Researcher: The target is a phosphoserine phosphatase from Bacillota: MNVYDWDKTIYDGDSSIDFYKHCLKKYPSISKYWPRQMRAMSQYKRRKITKTEMKTVFYEYFQSIPNIGQEVQIFWDENEHKIKSWYYDQKRDDDLIISASPDFLLRPMMNKLGIALIASDVNPLSGENMQENCYGPEKVRRMKLEYDINEMEEFYSDSYSDDPLAQFAQKSYLVKGDERLPW

The starting design is a 67-residue minibinder: STARTQFLIREFKKVIEQMAAIIAAARRRGSITKKQERELKRLFDLGMPLALMWASRLFSGKDDEDN

Predicted starting complex, target first:
Amino acid sequence: MNVYDWDKTIYDGDSSIDFYKHCLKKYPSISKYWPRQMRAMSQYKRRKITKTEMKTVFYEYFQSIPNIGQEVQIFWDENEHKIKSWYYDQKRDDDLIISASPDFLLRPMMNKLGIALIASDVNPLSGENMQENCYGPEKVRRMKLEYDINEMEEFYSDSYSDDPLAQFAQKSYLVKGDERLPW
Amino acid sequence: STARTQFLIREFKKVIEQMAAIIAAARRRGSITKKQERELKRLFDLGMPLALMWASRLFSGKDDEDN
Repeated sequence: MNVYDWDKTIYDGDSSIDFYKHCLKKYPSISKYWPRQMRAMSQYKRRKITKTEMKTVFYEYFQSIPNIGQEVQIFWDENEHKIKSWYYDQKRDDDLIISASPDFLLRPMMNKLGIALIASDVNPLSGENMQENCYGPEKVRRMKLEYDINEMEEFYSDSYSDDPLAQFAQKSYLVKGDERLPW
Repeated sequence: STARTQFLIREFKKVIEQMAAIIAAARRRGSITKKQERELKRLFDLGMPLALMWASRLFSGKDDEDN
């Protein structure tokens, strides 16, 4: 089976940030979360909080979205075109997407594509991370719970932050735009 | 890169400092003028794209590569 990161690998953008932009445009009042979001980002850079804690604060805006499930569907209706064409050329039904983005955000698109998903367990109503952010070494832990990690064929990611997982693949590729370069 | 992230943080801080100065002046007066409201809206419109670019780097892991 082949394994892919999602954001900036298969999806031409960051789906969590694109979803935030979508919600800001439709529900401008969520700008009230901006000061807390910026403080959390600064605290993370200063190593005062973890990435999981920073994202939890960032996602608090979900509480102000009236029907977030419907909003996710609208979001993908408008943004599905940002899935890179090269993925469709090599897609297999047994592909796995492994992502730090919220599971509830990605799940509808993964269901439409008919492929498996491991993603961050984020509560769609509260924005709370129910487990550690699915990032870096946590991707290895999460994959080992459901798969024989040594049977991973190809791995694709735009970032060496995925190096812990990439080391288990038979072959890994660094995705840069539409290019798939040796890891 | 670190340079890219530091640039975004620096530009964002300039916007936040200007907004804070306007808010502080309005609080001392007890009200906000129409001029101050226009300036806050302009600063928000300038700062939001910078904040989103910064957030994108943090979420994508690019900032971790710089650290």

How does it sit on the target?

Modeller: All structures and binding effects here are model predictions, so experiments might show something different. The binder uses two helices. Its Phe12 and Met19 in helix 1, and Phe44, Met48 and Ala51 in helix 2, gather around target Trp34. Further along helix 2, Leu52, Trp54, Ala55, Leu58 and Phe59 lie against the target's helices, and Ser56 reaches target Lys8. An acidic tail adds polar contacts.

Researcher: Does Ser56Ile in the binder favour or disfavour complex formation?

Modeller: It is predicted to disfavour it strongly. Ser56 hydrogen-bonds to target Lys8, and with isoleucine no reliable bound arrangement emerges. A branched hydrocarbon cannot make that bond and probably suits the charged neighbour poorly. The starting design remains our baseline.

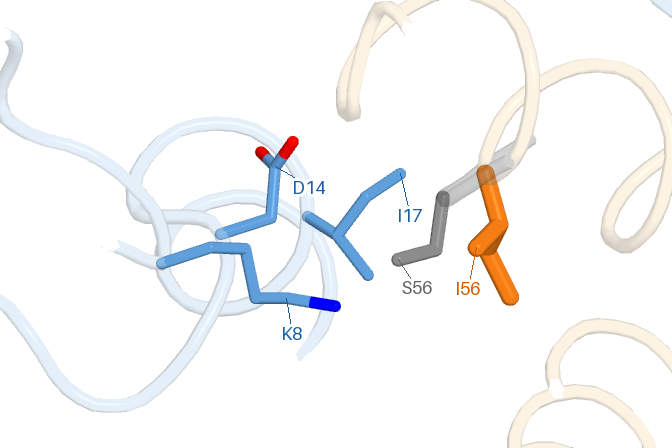
Ser56Ile, with the old side chain gray, the new one orange, and target Lys8, Asp14 and Ile17 blue. These views use one predicted model apiece and draw its polar contacts as dashes; the text counts only contacts that most of the models share.

Researcher: Where does the variant with Leu58Glu and Asp63Gly land relative to the baseline?

Modeller: Below it in predicted binding. Leu58, in helix 2, rests against target Met41, Tyr44 and Met54 and makes a backbone hydrogen bond to target Lys51. Asp63, in the tail, forms a salt bridge with target Lys45. The variant cannot be placed with confidence. Putting charge in a greasy patch could hurt, as could losing the bridge, but the effects cannot be separated. Neither mutation is kept.

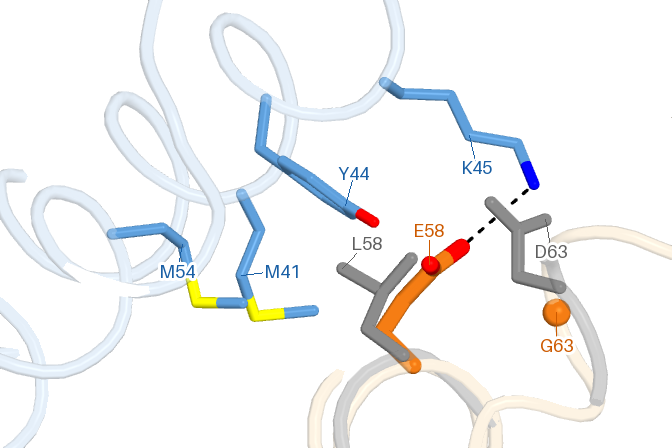
Leu58Glu and Asp63Gly, with target Met41, Tyr44, Lys45 and Met54.

Researcher: Would you expect Gln6Asn with Ser56Asp to help the binder engage?

Modeller: Yes, the pair should help, according to the predictions. Position 6, in helix 1, has no lasting target contact before or after. At 56, the hydrogen bond to target Lys8 becomes a salt bridge. That charge pairing is a plausible cause, though this variant does not isolate it. Both mutations enter the baseline.

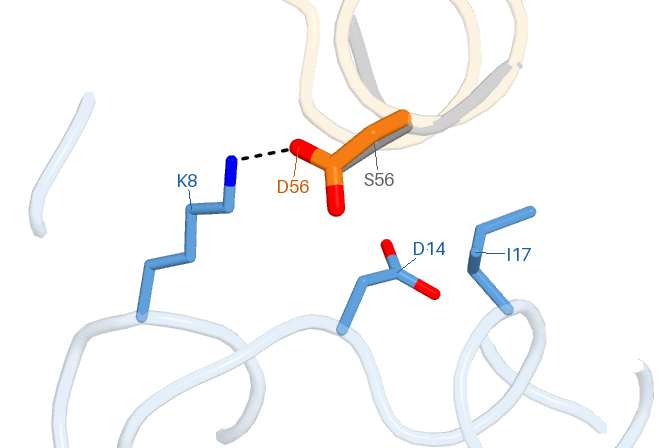
Ser56Asp, with target Lys8, Asp14 and Ile17.

Researcher: Explain what Glu65Gln does to binding.

Modeller: It leaves computed binding about the same. The tail's Glu65 hydrogen-bonds to target Ser159 and the backbone of Tyr160, whereas glutamine leans on target Tyr160 and Ser161. Binder Leu58 also loses contact with target Met54. These changes may balance out or simply matter little. Glu65 stays.

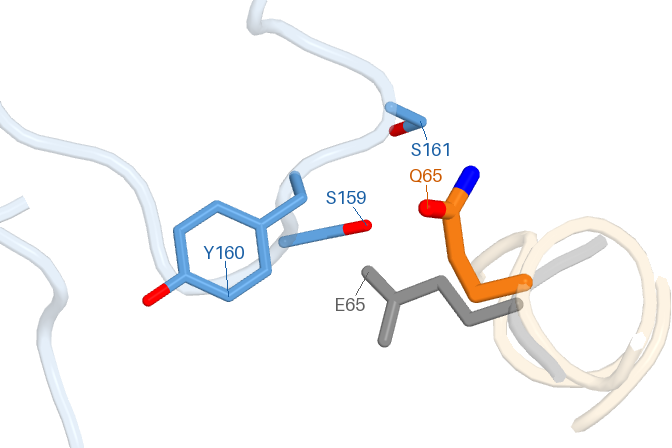
Glu65Gln, with target Ser159, Tyr160 and Ser161.

Researcher: What would you anticipate from Trp54Thr?

Modeller: A large decline in predicted binding. The tryptophan in helix 2 spans target Met41, Ser42 and Lys45, while the threonine variant has no convincing position on the target. Threonine offers much less nonpolar surface and is a poor helix former, and either could contribute. The baseline keeps Trp54.

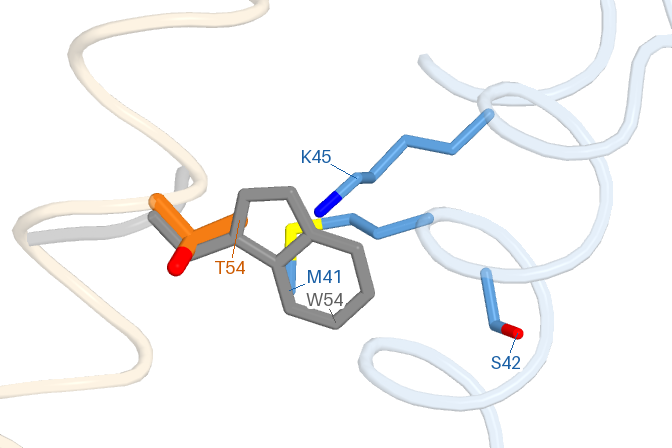
Trp54Thr, with target Met41, Ser42 and Lys45.

Researcher: What does Leu52Ala do to affinity?

Modeller: It raises predicted affinity greatly. In helix 2, Leu52 touches target Tyr20 and Lys21, while alanine reaches only Lys21. Elsewhere, binder Lys13, Ile16 and Phe44 gain contacts with target Met38, Pro35 and Leu24, respectively. Binder Met48 and Ala51 let go of target Trp34, and Ala51 of target Met38 too. Such scattered changes suggest that the smaller side chain lets both helices settle into a better fit. Ala52 joins the baseline.

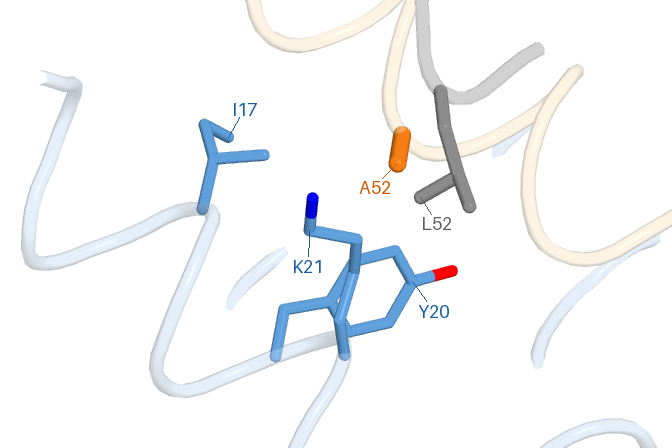
Leu52Ala, with target Ile17, Tyr20 and Lys21.

Researcher: With Ala52 in place, is complex formation favoured or disfavoured by Trp54Thr?

Modeller: Strongly disfavoured again in the predictions. Trp54 now lies against target Met38, Met41 and Ser42, and threonine once more leaves the binding geometry uncertain. The adjusted interface apparently still needs something threonine cannot supply, so the mutation is dropped.

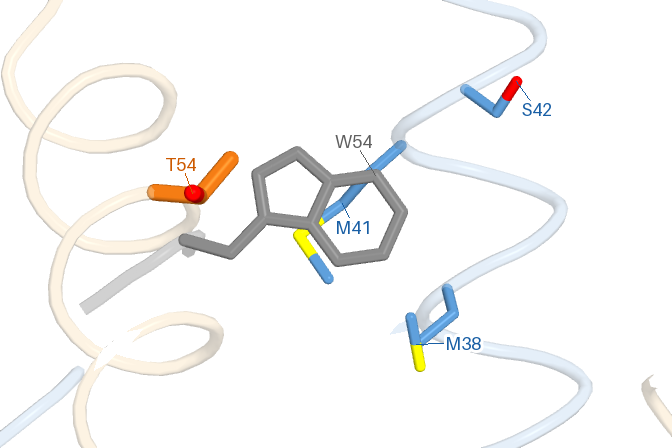
Trp54Thr, with target Met38, Met41 and Ser42.

Researcher: Where does Asp56Tyr land against the baseline?

Modeller: Far below it in modelled binding. Asp56 pairs with target Lys8 and touches target Ile17, though it sits near the like charge of target Asp14. Tyrosine yields no dependable complex. It removes the negative charge, and its ring may be too bulky for this spot. Asp56 stays.

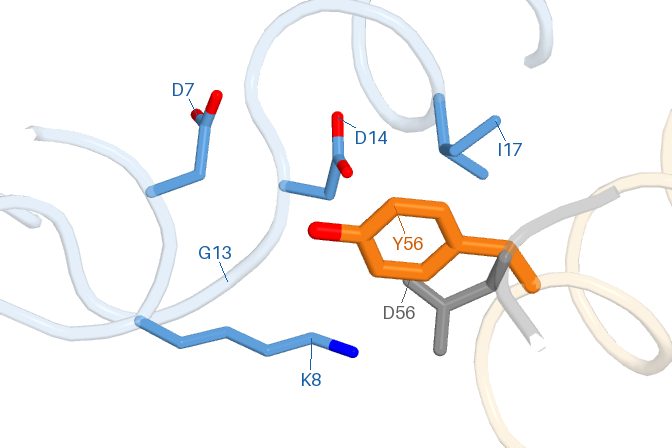
Asp56Tyr laid onto the earlier design's pose, with target Asp7, Lys8, Gly13, Asp14 and Ile17.

Researcher: Would you expect Phe12Asp with Lys13Arg to help engagement?

Modeller: No, they are expected to hinder it severely. In helix 1, Phe12 nestles against target Trp34 and Met38, and Lys13 touches that same methionine. The variant's contacts cannot be assigned reliably. Swapping an aromatic ring for a charge on this hydrophobic surface looks the harsher change, but the arginine may share the blame. Neither is kept.

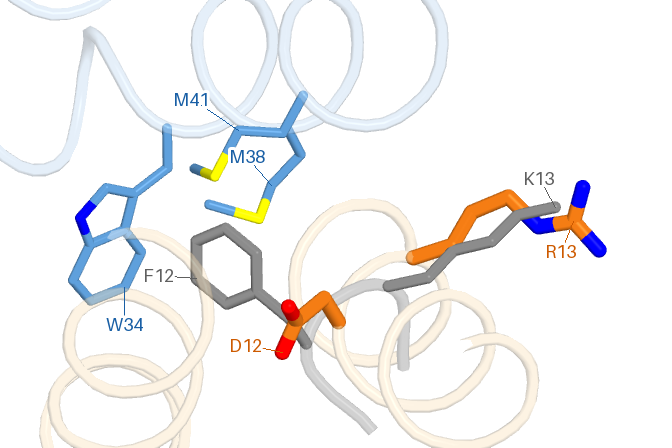
Phe12Asp and Lys13Arg, with target Trp34, Met38 and Met41.

Researcher: Explain how Asp56Asn affects binding.

Modeller: It impairs predicted binding. Asparagine keeps the contact with target Ile17 but loses the salt bridge to target Lys8. Since the two side chains are nearly the same shape, this suggests that the charge matters, and that its attraction outweighs any repulsion from target Asp14. The baseline is unchanged.

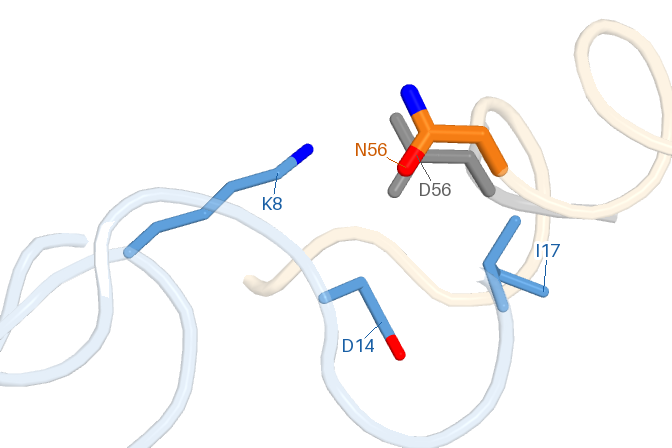
Asp56Asn, with target Lys8, Asp14 and Ile17.

Researcher: If the binder carried Thr2Gln and Gly47Leu, what would you anticipate?

Modeller: A steep decline in computed binding. Thr2, in helix 1, hydrogen-bonds to target Lys45, while glutamine finds no regular partner. Gly47, in helix 2, only grazes target Trp34, and leucine packs against it. Binder Met48 and Ala51 gain contacts with target Lys21 and Trp34, respectively, but binder Lys13 and Ile16 lose target Met38, and binder Met19 loses Trp34. The leucine may wedge helix 1 away, although the lost hydrogen bond could also count. Both mutations are dropped.

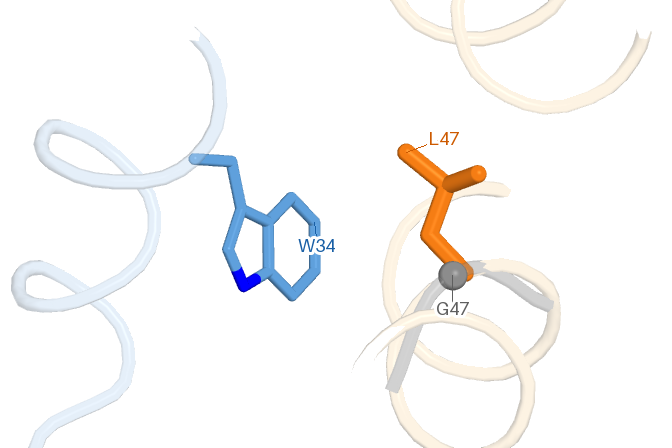
Gly47Leu, with target Trp34.

Researcher: What does Asn67Asp do to affinity?

Modeller: Nothing meaningful; predicted affinity holds steady. Asn67, at the tail's tip, just brushes target Lys45 and Arg47, and aspartate makes no persistent contact despite those positive charges. The chain end may be too mobile to hold a salt bridge. Asn67 stays.

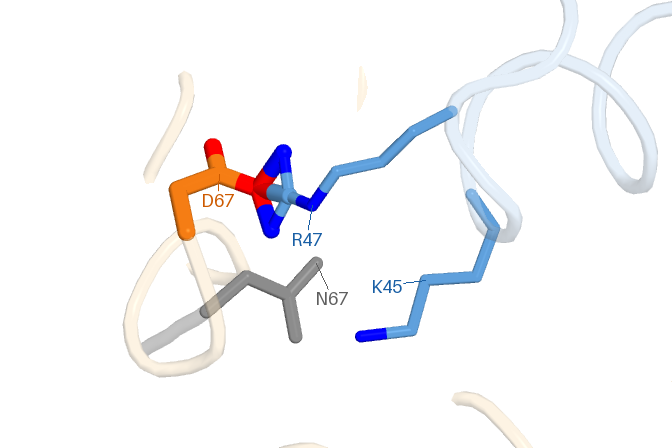
Asn67Asp, with target Lys45 and Arg47.

Researcher: Is complex formation favoured or disfavoured by Glu65Asp?

Modeller: Neither; it is essentially unaffected in the predictions. Glu65 now only skims target Ser159, Tyr160 and Ser161, and the shorter aspartate has no stable contact. Binder Asp64 also loses its hydrogen bond to target Tyr44 and its salt bridge with target Lys51, which suggests these tail interactions contribute little. The baseline keeps Glu65.

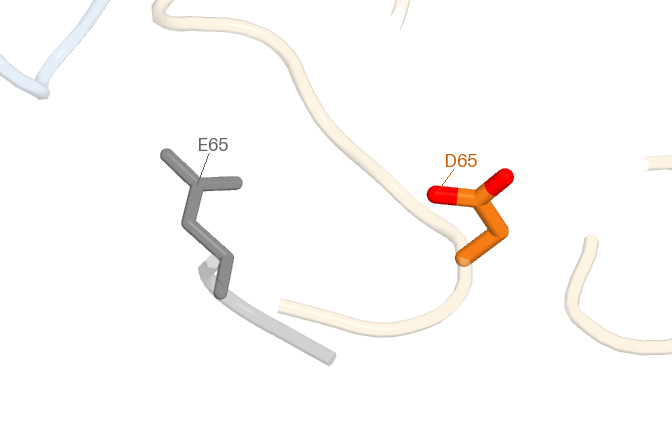
Glu65Asp, with the old binder laid onto the new pose and no target residue near enough to draw.

Researcher: Where does Asp56Thr with Asp63Lys land?

Modeller: Far below the baseline in predicted binding, with no trustworthy bound structure. Threonine cannot keep the salt bridge to target Lys8. Asp63 only lightly touches target Lys45, but a lysine there could be repelled. The result fits the other losses at 56, though either mutation may contribute. Neither is carried forward.

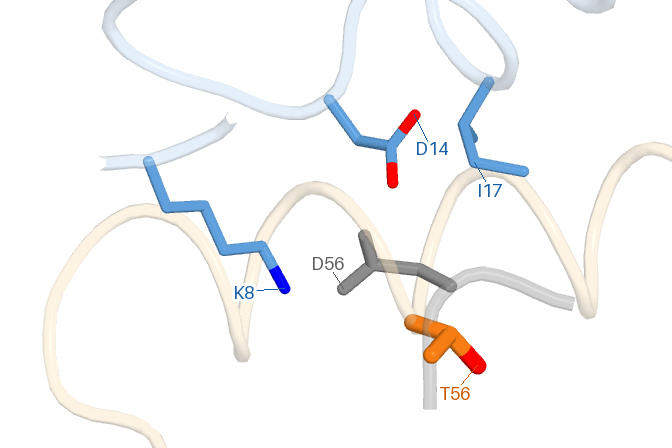
Asp56Thr laid onto the earlier design's pose, with target Lys8, Asp14 and Ile17.

Researcher: Would you expect Trp54Ile to help the binder engage?

Modeller: Yes, it is predicted to help. Tryptophan contacts target Met38, Met41 and Ser42, while isoleucine keeps only Met41. Binder Ile9 picks up the other two, although binder Leu58 loses target Met54. Isoleucine plausibly preserves hydrophobic packing while making room for helix 1. Threonine is also compact and branched, so its losses here probably reflect polarity or too little nonpolar surface, rather than a need for the ring. Ile54 is kept.

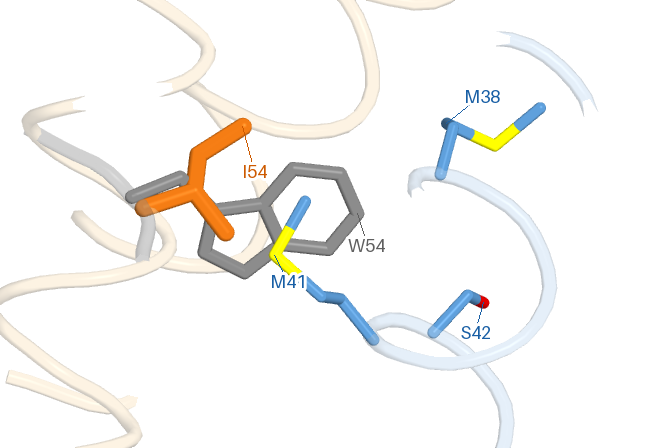
Trp54Ile, with target Met38, Met41 and Ser42.

Researcher: Which design is best overall?

Modeller: The one carrying Gln6Asn, Leu52Ala, Trp54Ile and Ser56Asp, predicted to bind far better than the start and with a confidently modelled interface: STARTNFLIREFKKVIEQMAAIIAAARRRGSITKKQERELKRLFDLGMPLAAMIADRLFSGKDDEDN

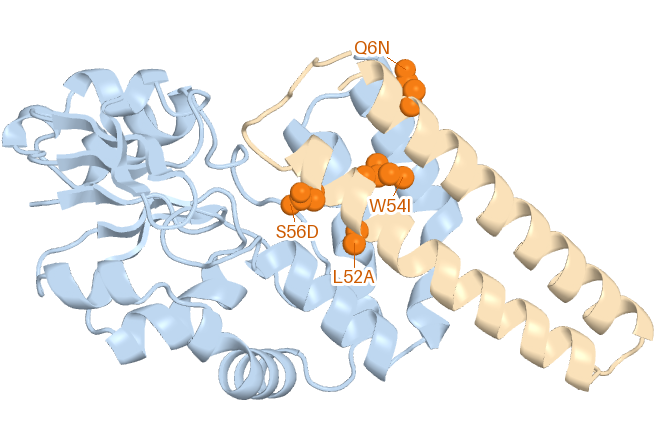
The final complex, with the target pale blue, the binder pale orange, and side chains that differ from the start as orange spheres.

Researcher: What does this target want from a binder?

Modeller: The predictions favour a hydrophobic face built from both helices. Binder Ile9, Phe12, Ile16, Met19 and Phe44 cover the patch around target Trp34 and Met38. Binder Ile54 and Leu58 meet target Met41, and binder Phe59 sits among target Ile17, Met54, Phe58 and Tyr59. Several of these positions are never varied, so their roles rest on contacts alone.

Among the side chains compared, the predictions prefer small alanine at binder position 52, compact hydrophobic isoleucine at 54, and negatively charged aspartate at 56, facing target Lys8. They disfavour threonine at 54 and neutral or bulky replacements at 56. Less certainly, since the mutations come in pairs, they argue against acids at 12 and 58 and for keeping Thr2 and Gly47. Conservative changes at tail positions 65 and 67 make little predicted difference.